How does a small protein grip a surface crowded with arginine and lysine? These side chains are long and flexible, charged at the tip and greasy along the stem, and a partner must repay the cost of stripping water from them. That is the problem posed by this mostly helical target, a Xanthocytophaga protein annotated as a P pilus assembly/Cpx signaling pathway periplasmic inhibitor/zinc-resistance associated protein.

The target sequence, possibly a single domain: MKKVILNILMGLMVIGVSMAQQRMPRTPEQRAEMQTKRLTKEITLTADQQTQVKNILLSRAIKVDSLRADQTMDKSQRMQQLKAIKDEGDVSIQKVLSPEQYKKYLDLQEEQMDKVQQRRQSRQ

The starting design, an 89-residue minibinder: EIESYEFRAPYYYIEIRQIDDGEYRVRITFLDEDDNDEEKRYELYLDEDDAPFFIDELEDYRDGEYDPEELEEIINLYIWFFGGEEFED

Folding the sequences together gives this model.
Amino acid sequence: MKKVILNILMGLMVIGVSMAQQRMPRTPEQRAEMQTKRLTKEITLTADQQTQVKNILLSRAIKVDSLRADQTMDKSQRMQQLKAIKDEGDVSIQKVLSPEQYKKYLDLQEEQMDKVQQRRQSRQ
Amino acid sequence: EIESYEFRAPYYYIEIRQIDDGEYRVRITFLDEDDNDEEKRYELYLDEDDAPFFIDELEDYRDGEYDPEELEEIINLYIWFFGGEEFED
């Protein structure tokens, strides 16, 4: 039966994905772990908050990777979906954080990407 | 099939290079017009499905489809989603 051969190929694909993770810089799990460690440092997350935030960021990373599997999506739809995934993740994180922590979370996003704009403003 | 791609805009220099089959290294340098010290530089990695989409977004900016604020949003989304890390030479 040729379906046994197909299952072996799928098994090899799974092994290949694991080997690709060793050659690729980051898996979804590694990305979520790195971002959780950064937020823990910058926002002072509790252990319980760290667990919840990591799960949210892992789910977000998996959704982003799933967009690459959808060959029917055009460029405009892909960008719209990326923005929606970010917004959904931010809403989920807001539910875990205190209002003060969430403000810091938003400030980190702005600070990271706002240095060029700050220099422009200071020069004018 | 892209082995190397460069993109320059007033506040960004972006290099995308294929470093293995299906693996693309993206380096983003935030440029400063005043010859000050370099702004932050980020490195992230895309696969053969994601790299063409990112390049298409950058080309759309060059073609006038996006303004500078929209380009910044696109760059930020990719850094956030693909675990972009600050690095130094």

All structures and binding effects here are computed rather than measured, and they may be mistaken. Each round makes substitutions in the best design so far, the incumbent, and is judged against it. Substitutions always refer to the binder.

Round 1 combines E39L, in a loop, with F53K, in the first helix. The starting design has no reliable placement on the target, so neither old residue has known contacts. The pair is predicted to be damaging and is dropped. The variant cannot be placed either. Putting lysine on a binder for such a basic protein might be costly, but no contacts are available to test that idea.

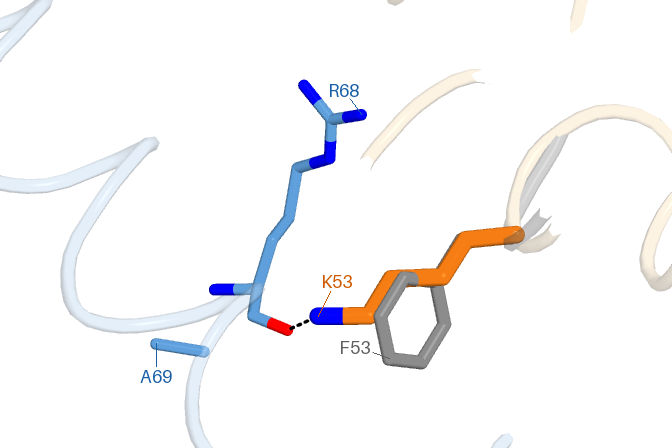
F53K near target R68 and A69, with the old binder laid onto the new pose; in close-ups the old side chain is gray, the new one orange and target residues blue. Here and below, any dashes link polar atoms that lie close in one sampled model; some don't hold up in repeat predictions, and the text doesn't count them.

Round 2 makes Y45F in the fourth strand and G83H in the loop after the second helix, again with no known contacts to lose. Predicted affinity falls, and the starting design stays. One substitution removes a hydroxyl and the other adds a ring where there was no side chain, but without a trustworthy complex the loss goes unexplained.

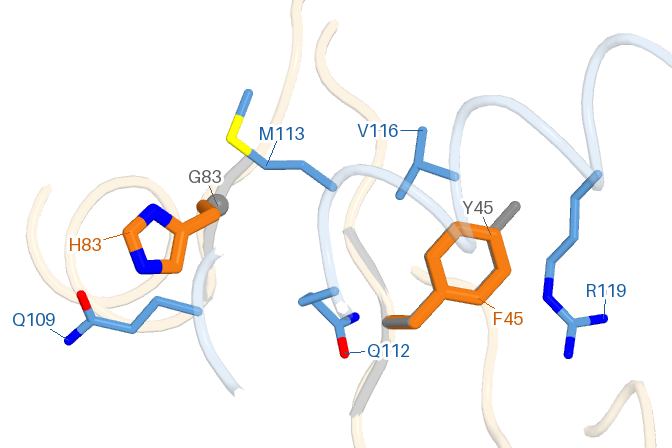
G83H and Y45F, with the old binder laid onto the new pose and target Q109, Q112, M113, V116 and R119 drawn.

In round 3, E72R and I74V alter the second helix, where the old residues have no established partners. The pair is predicted to be tolerated, without a gain that would justify keeping it. Some contacts do emerge: binder R72 brushes target M113, D114 and Q117, and binder V74 rests against target M79.

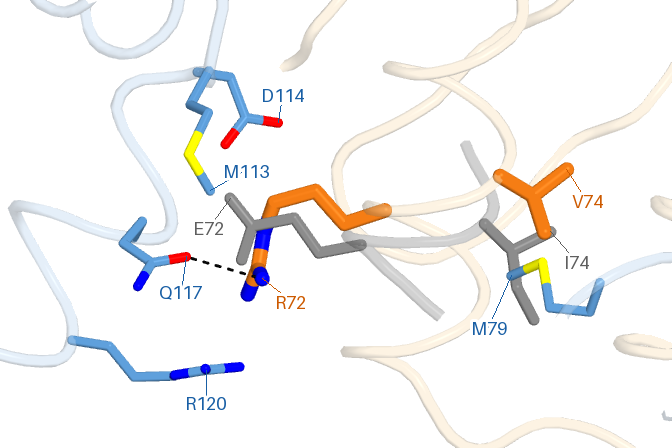
E72R and I74V with target M79, M113, D114, Q117 and R120.

Round 4 takes E72R alone, from the same unplaced start. The predicted effect is neutral, and the incumbent stands. The arginine lies against target M113, but this contact apparently adds too little to matter.

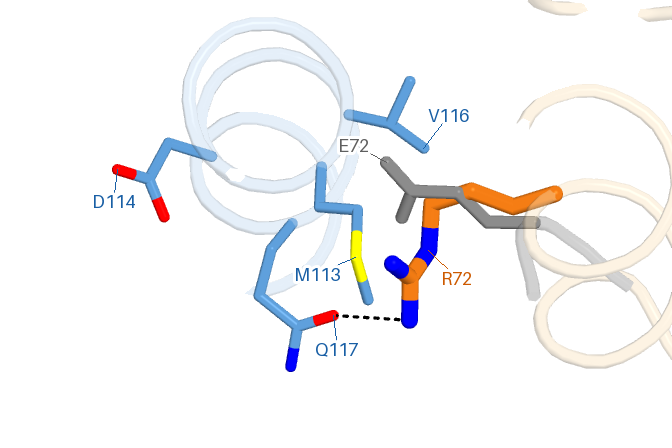
E72R with target M113, D114, V116 and Q117.

Round 5 replaces two acids of unknown contacts, with D34F in a loop and E73R in the second helix. The result is a poorer predicted binder and is set aside. Its position on the target remains uncertain. Shedding negative charge could weaken attraction to a basic surface, though round 4 shows that this is no general rule.

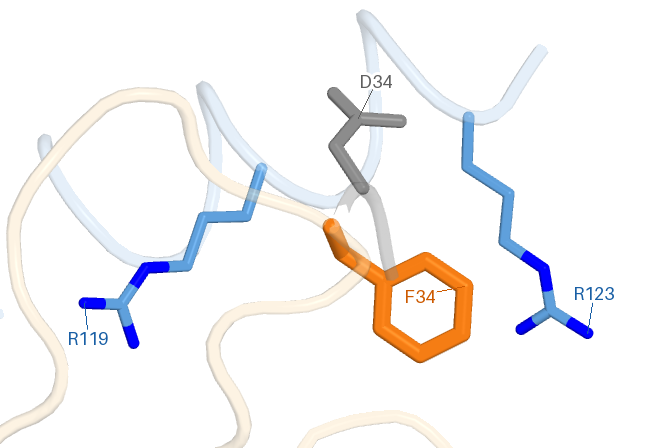
D34F near target R119 and R123, with the old binder laid onto the new pose.

Round 6 removes an acid from the first helix with D49T and adds one to the second with N76D. Neither original residue can yet be assigned a partner. The predicted effect is negative, so neither substitution is retained. Net charge is unchanged, which hints that location matters, but there is still no dependable structure to explain the result.

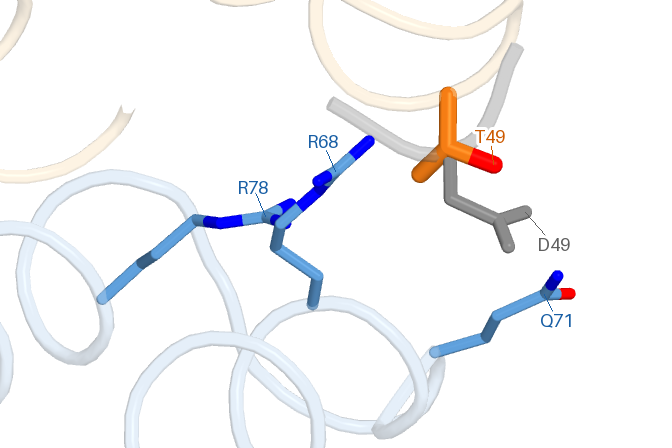
D49T with target R68, Q71 and R78.

Round 7 makes one substitution, F81L, near the end of the second helix, where the phenylalanine has no defined contacts. Predicted affinity rises sharply, and this variant becomes the incumbent. The binder now has a definable position, with its L81 nestled among target R60, V64, L82 and K86. The valine, the leucine and the stems of the two basic residues offer a nonpolar patch. A branched leucine probably fits there in a way the larger, flat ring cannot. Since nothing else changes, F81L earns the credit.

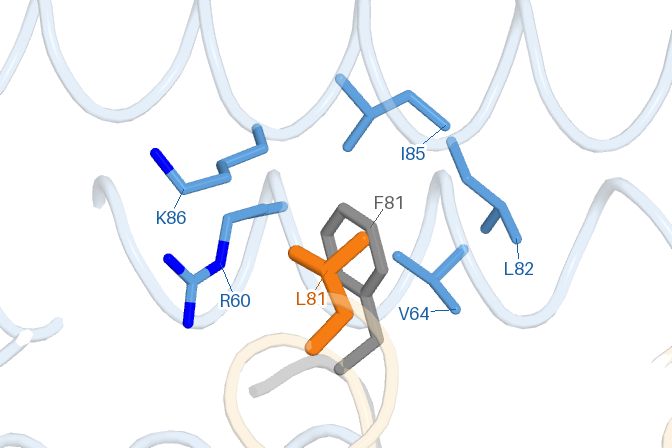
F81L with target R60, V64, L82, I85 and K86.

Round 8 pairs D32E with Y78Q. In the incumbent, the loop residue D32 forms a salt bridge with target R119, while Y78, in the second helix, packs against target L82. The pair is predicted to be severely damaging and is discarded. Binder E32 only grazes target R119, and binder Q78 hydrogen bonds to target R68. The binder shifts, and its D47 and D49 lose their hold on R68. Exchanging an aromatic surface for a polar amide may unseat the helix, although the lost salt bridge at position 32 could also contribute.

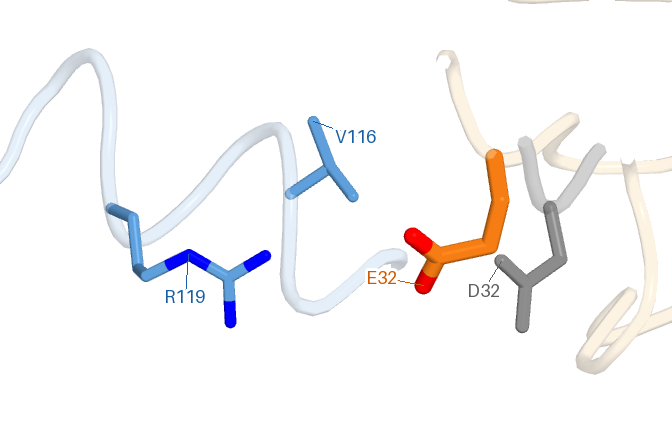
D32E with target V116 and R119.

Round 9 tries G83Y alone. This loop glycine makes only glancing contact with target R31, M34 and Q35. The variant is a far poorer predicted binder, and the glycine stays. The tyrosine packs against target R26 and Q35, but the binder moves: its Y45, D49 and E72 lose target M24, R68 and M113, respectively. There may be no room for a ring, or the loop may need the backbone freedom of glycine. Either reading also fits round 2, which included G83H.

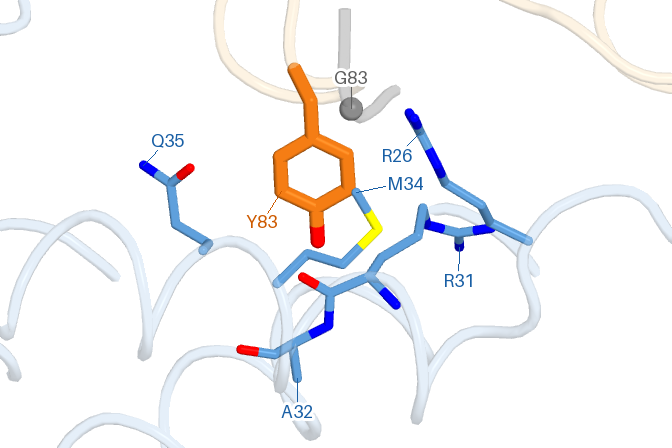
G83Y with target R26, R31, A32, M34 and Q35.

Round 10 brings together E57L and W80Q. E57, in the first helix, lies against target K75 and M79. W80, in the second, packs against target K86, Y105, Q109 and Q112, and its backbone hydrogen bonds to target Q35 and R60. The combination is predicted to be advantageous, and both substitutions join F81L in the incumbent.

Binder L57 keeps the same neighbors, and leucine plausibly suits a methionine and a lysine stem better than glutamate does. Binder Q80 retains the backbone hydrogen bonds but packs only against target Q109. Elsewhere, binder F53 reaches target M79 and binder E85 gains a salt bridge with target R38, while binder D56 and I74 lose contact with target K75 and M79, respectively. The tryptophan's broad packing thus seems dispensable, though the gain cannot be assigned to either substitution alone.

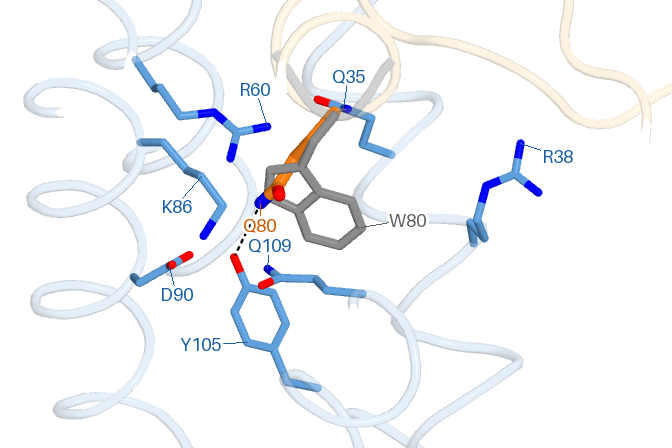
W80Q with target Q35, R38, R60, K86, D90, Y105 and Q109.

Round 11 tests Y45V with Q80E. The strand tyrosine rests on target R26, and the glutamine touches target Q109 while its backbone engages target Q35 and R60. Predicted affinity holds about level, so the incumbent is unchanged. Binder V45 contacts target M24 and R26. Binder E80 keeps the backbone bonds, forms salt bridges with target R60 and K86, and hydrogen bonds to target Q109, but it also sits near the acidic target D90. That repulsion, with the cost of dehydrating a charge, may cancel the new attractions; an offsetting effect of Y45V is also possible.

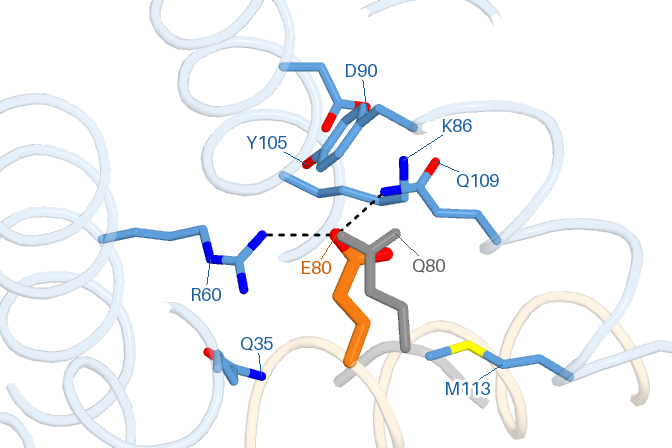
Q80E with target Q35, R60, K86, D90, Y105, Q109 and M113.

Round 12 makes E23L in the third strand, where the glutamate lies against M24 and P25 of a target loop. The predicted effect is negative, and the substitution is rejected. The leucine moves onto target R26, which binder Y45 no longer touches, and a new salt bridge from binder D34 to target R119 fails to compensate. The leucine may be displacing a useful contact, and an acid may better suit this arginine-flanked loop.

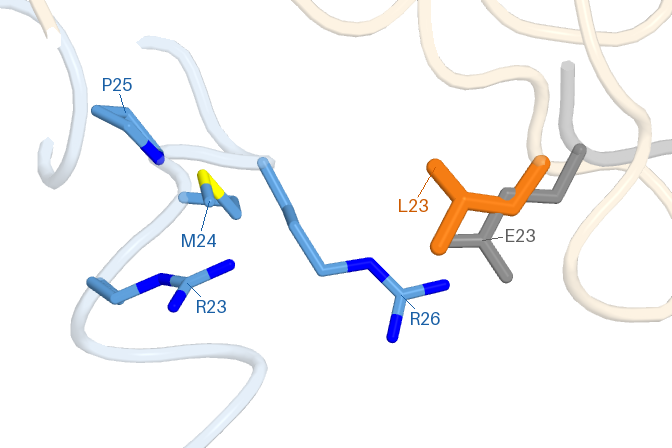
E23L with target R23, M24, P25 and R26.

Round 13 combines D20E, in the second strand, with the loop substitution D32H. Neither aspartate has a persistent target contact in the current incumbent. The pair is predicted to be tolerated but brings no advance and is not kept. Binder E20 skims target R23, binder H32 packs against and hydrogen bonds to target R119, and binder N76 gains a hydrogen bond to target Q112. Such contacts may be worth little more than the bonds to water they replace.

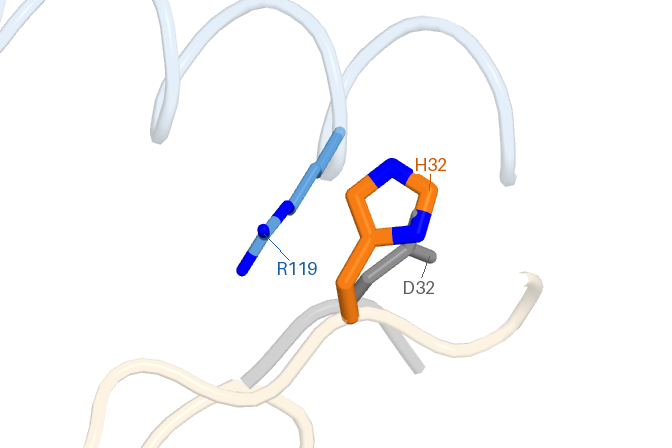
D32H with target R119.

Round 14 isolates D32H, replacing the same unengaged aspartate. The variant is neither a better nor a poorer predicted binder, and the incumbent remains. This time the histidine only brushes target K115 and V116. Its inconsistent partners suggest a mobile loop at the edge of the interface.

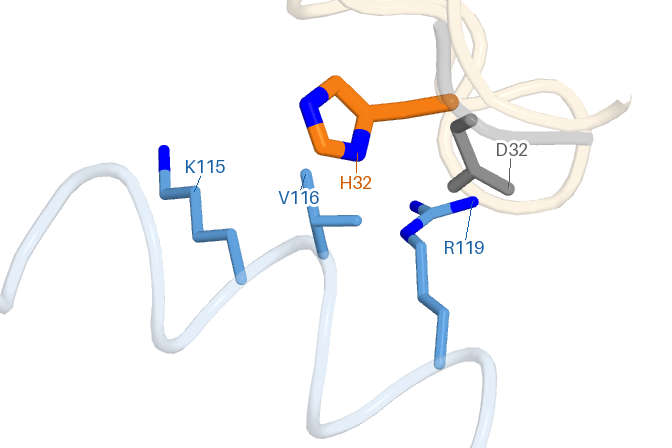
D32H with target K115, V116 and R119.

Round 15 makes D34G and D50S. D34, in a loop, has no lasting partner, whereas D50, in the first helix, forms salt bridges with target R68 and R78. Predicted affinity is essentially unchanged, and the pair is not adopted. Binder G34 stays unengaged, and binder S50 makes only faint contact with the two arginines. These salt bridges appear expendable, perhaps because binder D47 offers target R68 another acid.

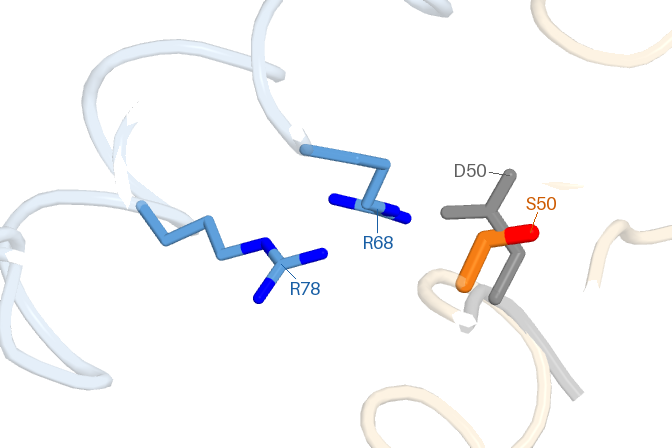
D50S with target R68 and R78.

Round 16 couples Y78V with G84K. The helical tyrosine packs against target L82, and the loop glycine just reaches target R38. Predicted affinity falls steeply, and the incumbent is retained. Binder V78 has no stable contact, while binder K84 only grazes target R38. The binder slips, separating its Y45 from target R26 and breaking the salt bridges from its D47 and D50 to target R68 and R78. Glutamine and now valine at position 78 both accompany a large loss and a shifted binder, suggesting that the ring helps seat it. Neither is tested alone, however, and placing lysine near an arginine could also hurt.

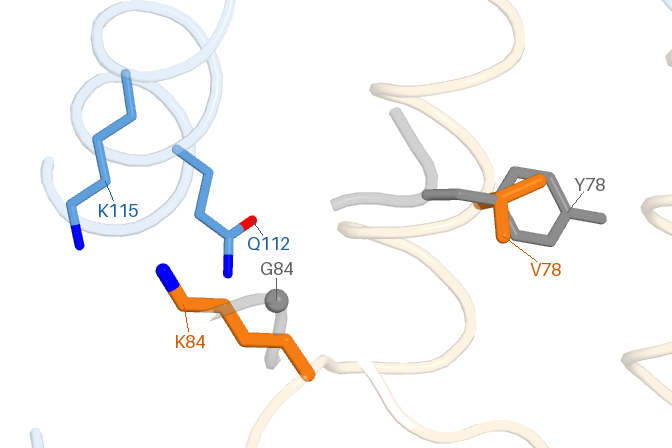
G84K and Y78V, with the old binder laid onto the new pose and target Q112 and K115 drawn.

The best design overall comes from round 10 and carries E57L, W80Q and F81L. It is a far better predicted binder than the start, with a confidently modelled interface.

Its sequence: EIESYEFRAPYYYIEIRQIDDGEYRVRITFLDEDDNDEEKRYELYLDEDDAPFFIDLLEDYRDGEYDPEELEEIINLYIQLFGGEEFED

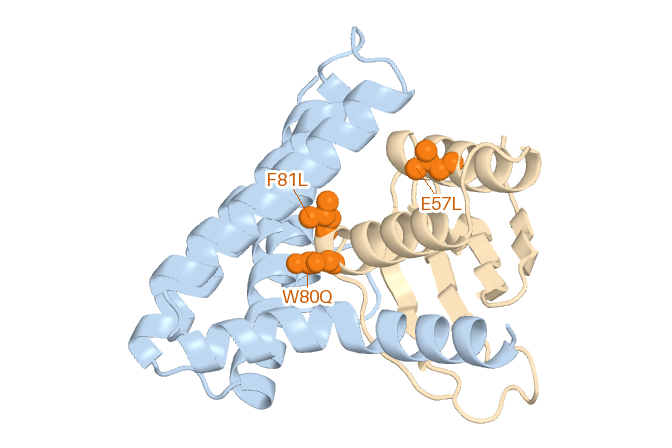
The whole final complex, with the target pale blue, the binder pale orange and side chains that differ from the start as orange spheres.

The predictions favor a well-fitted nonpolar center on the binder's second helix. The clearest preference is leucine over phenylalanine at position 81, facing target R60, V64, L82 and K86. Binder L77, Y78 and F82 extend this patch, and the aromatic ring at 78 seems worth preserving. On the first helix, F53 and L57 supply hydrophobic cover for target K75 and M79. Position 80 engages target Q35 and R60 through its backbone and accommodates glutamine or glutamate.

Around this center the modelled interface is acidic, with binder D47, D50, D60, E72 and E85 pairing with target R68, R78, K75, R120 and R38, respectively. Yet the charge at 50 appears dispensable, and extra salt bridges at 80 bring no predicted gain. The predictions favor keeping glycine at 83 and glutamate at 23, and they argue against a bulky ring at 83, leucine at 23 and, less certainly, a smaller side chain at 78 or lysine at 84.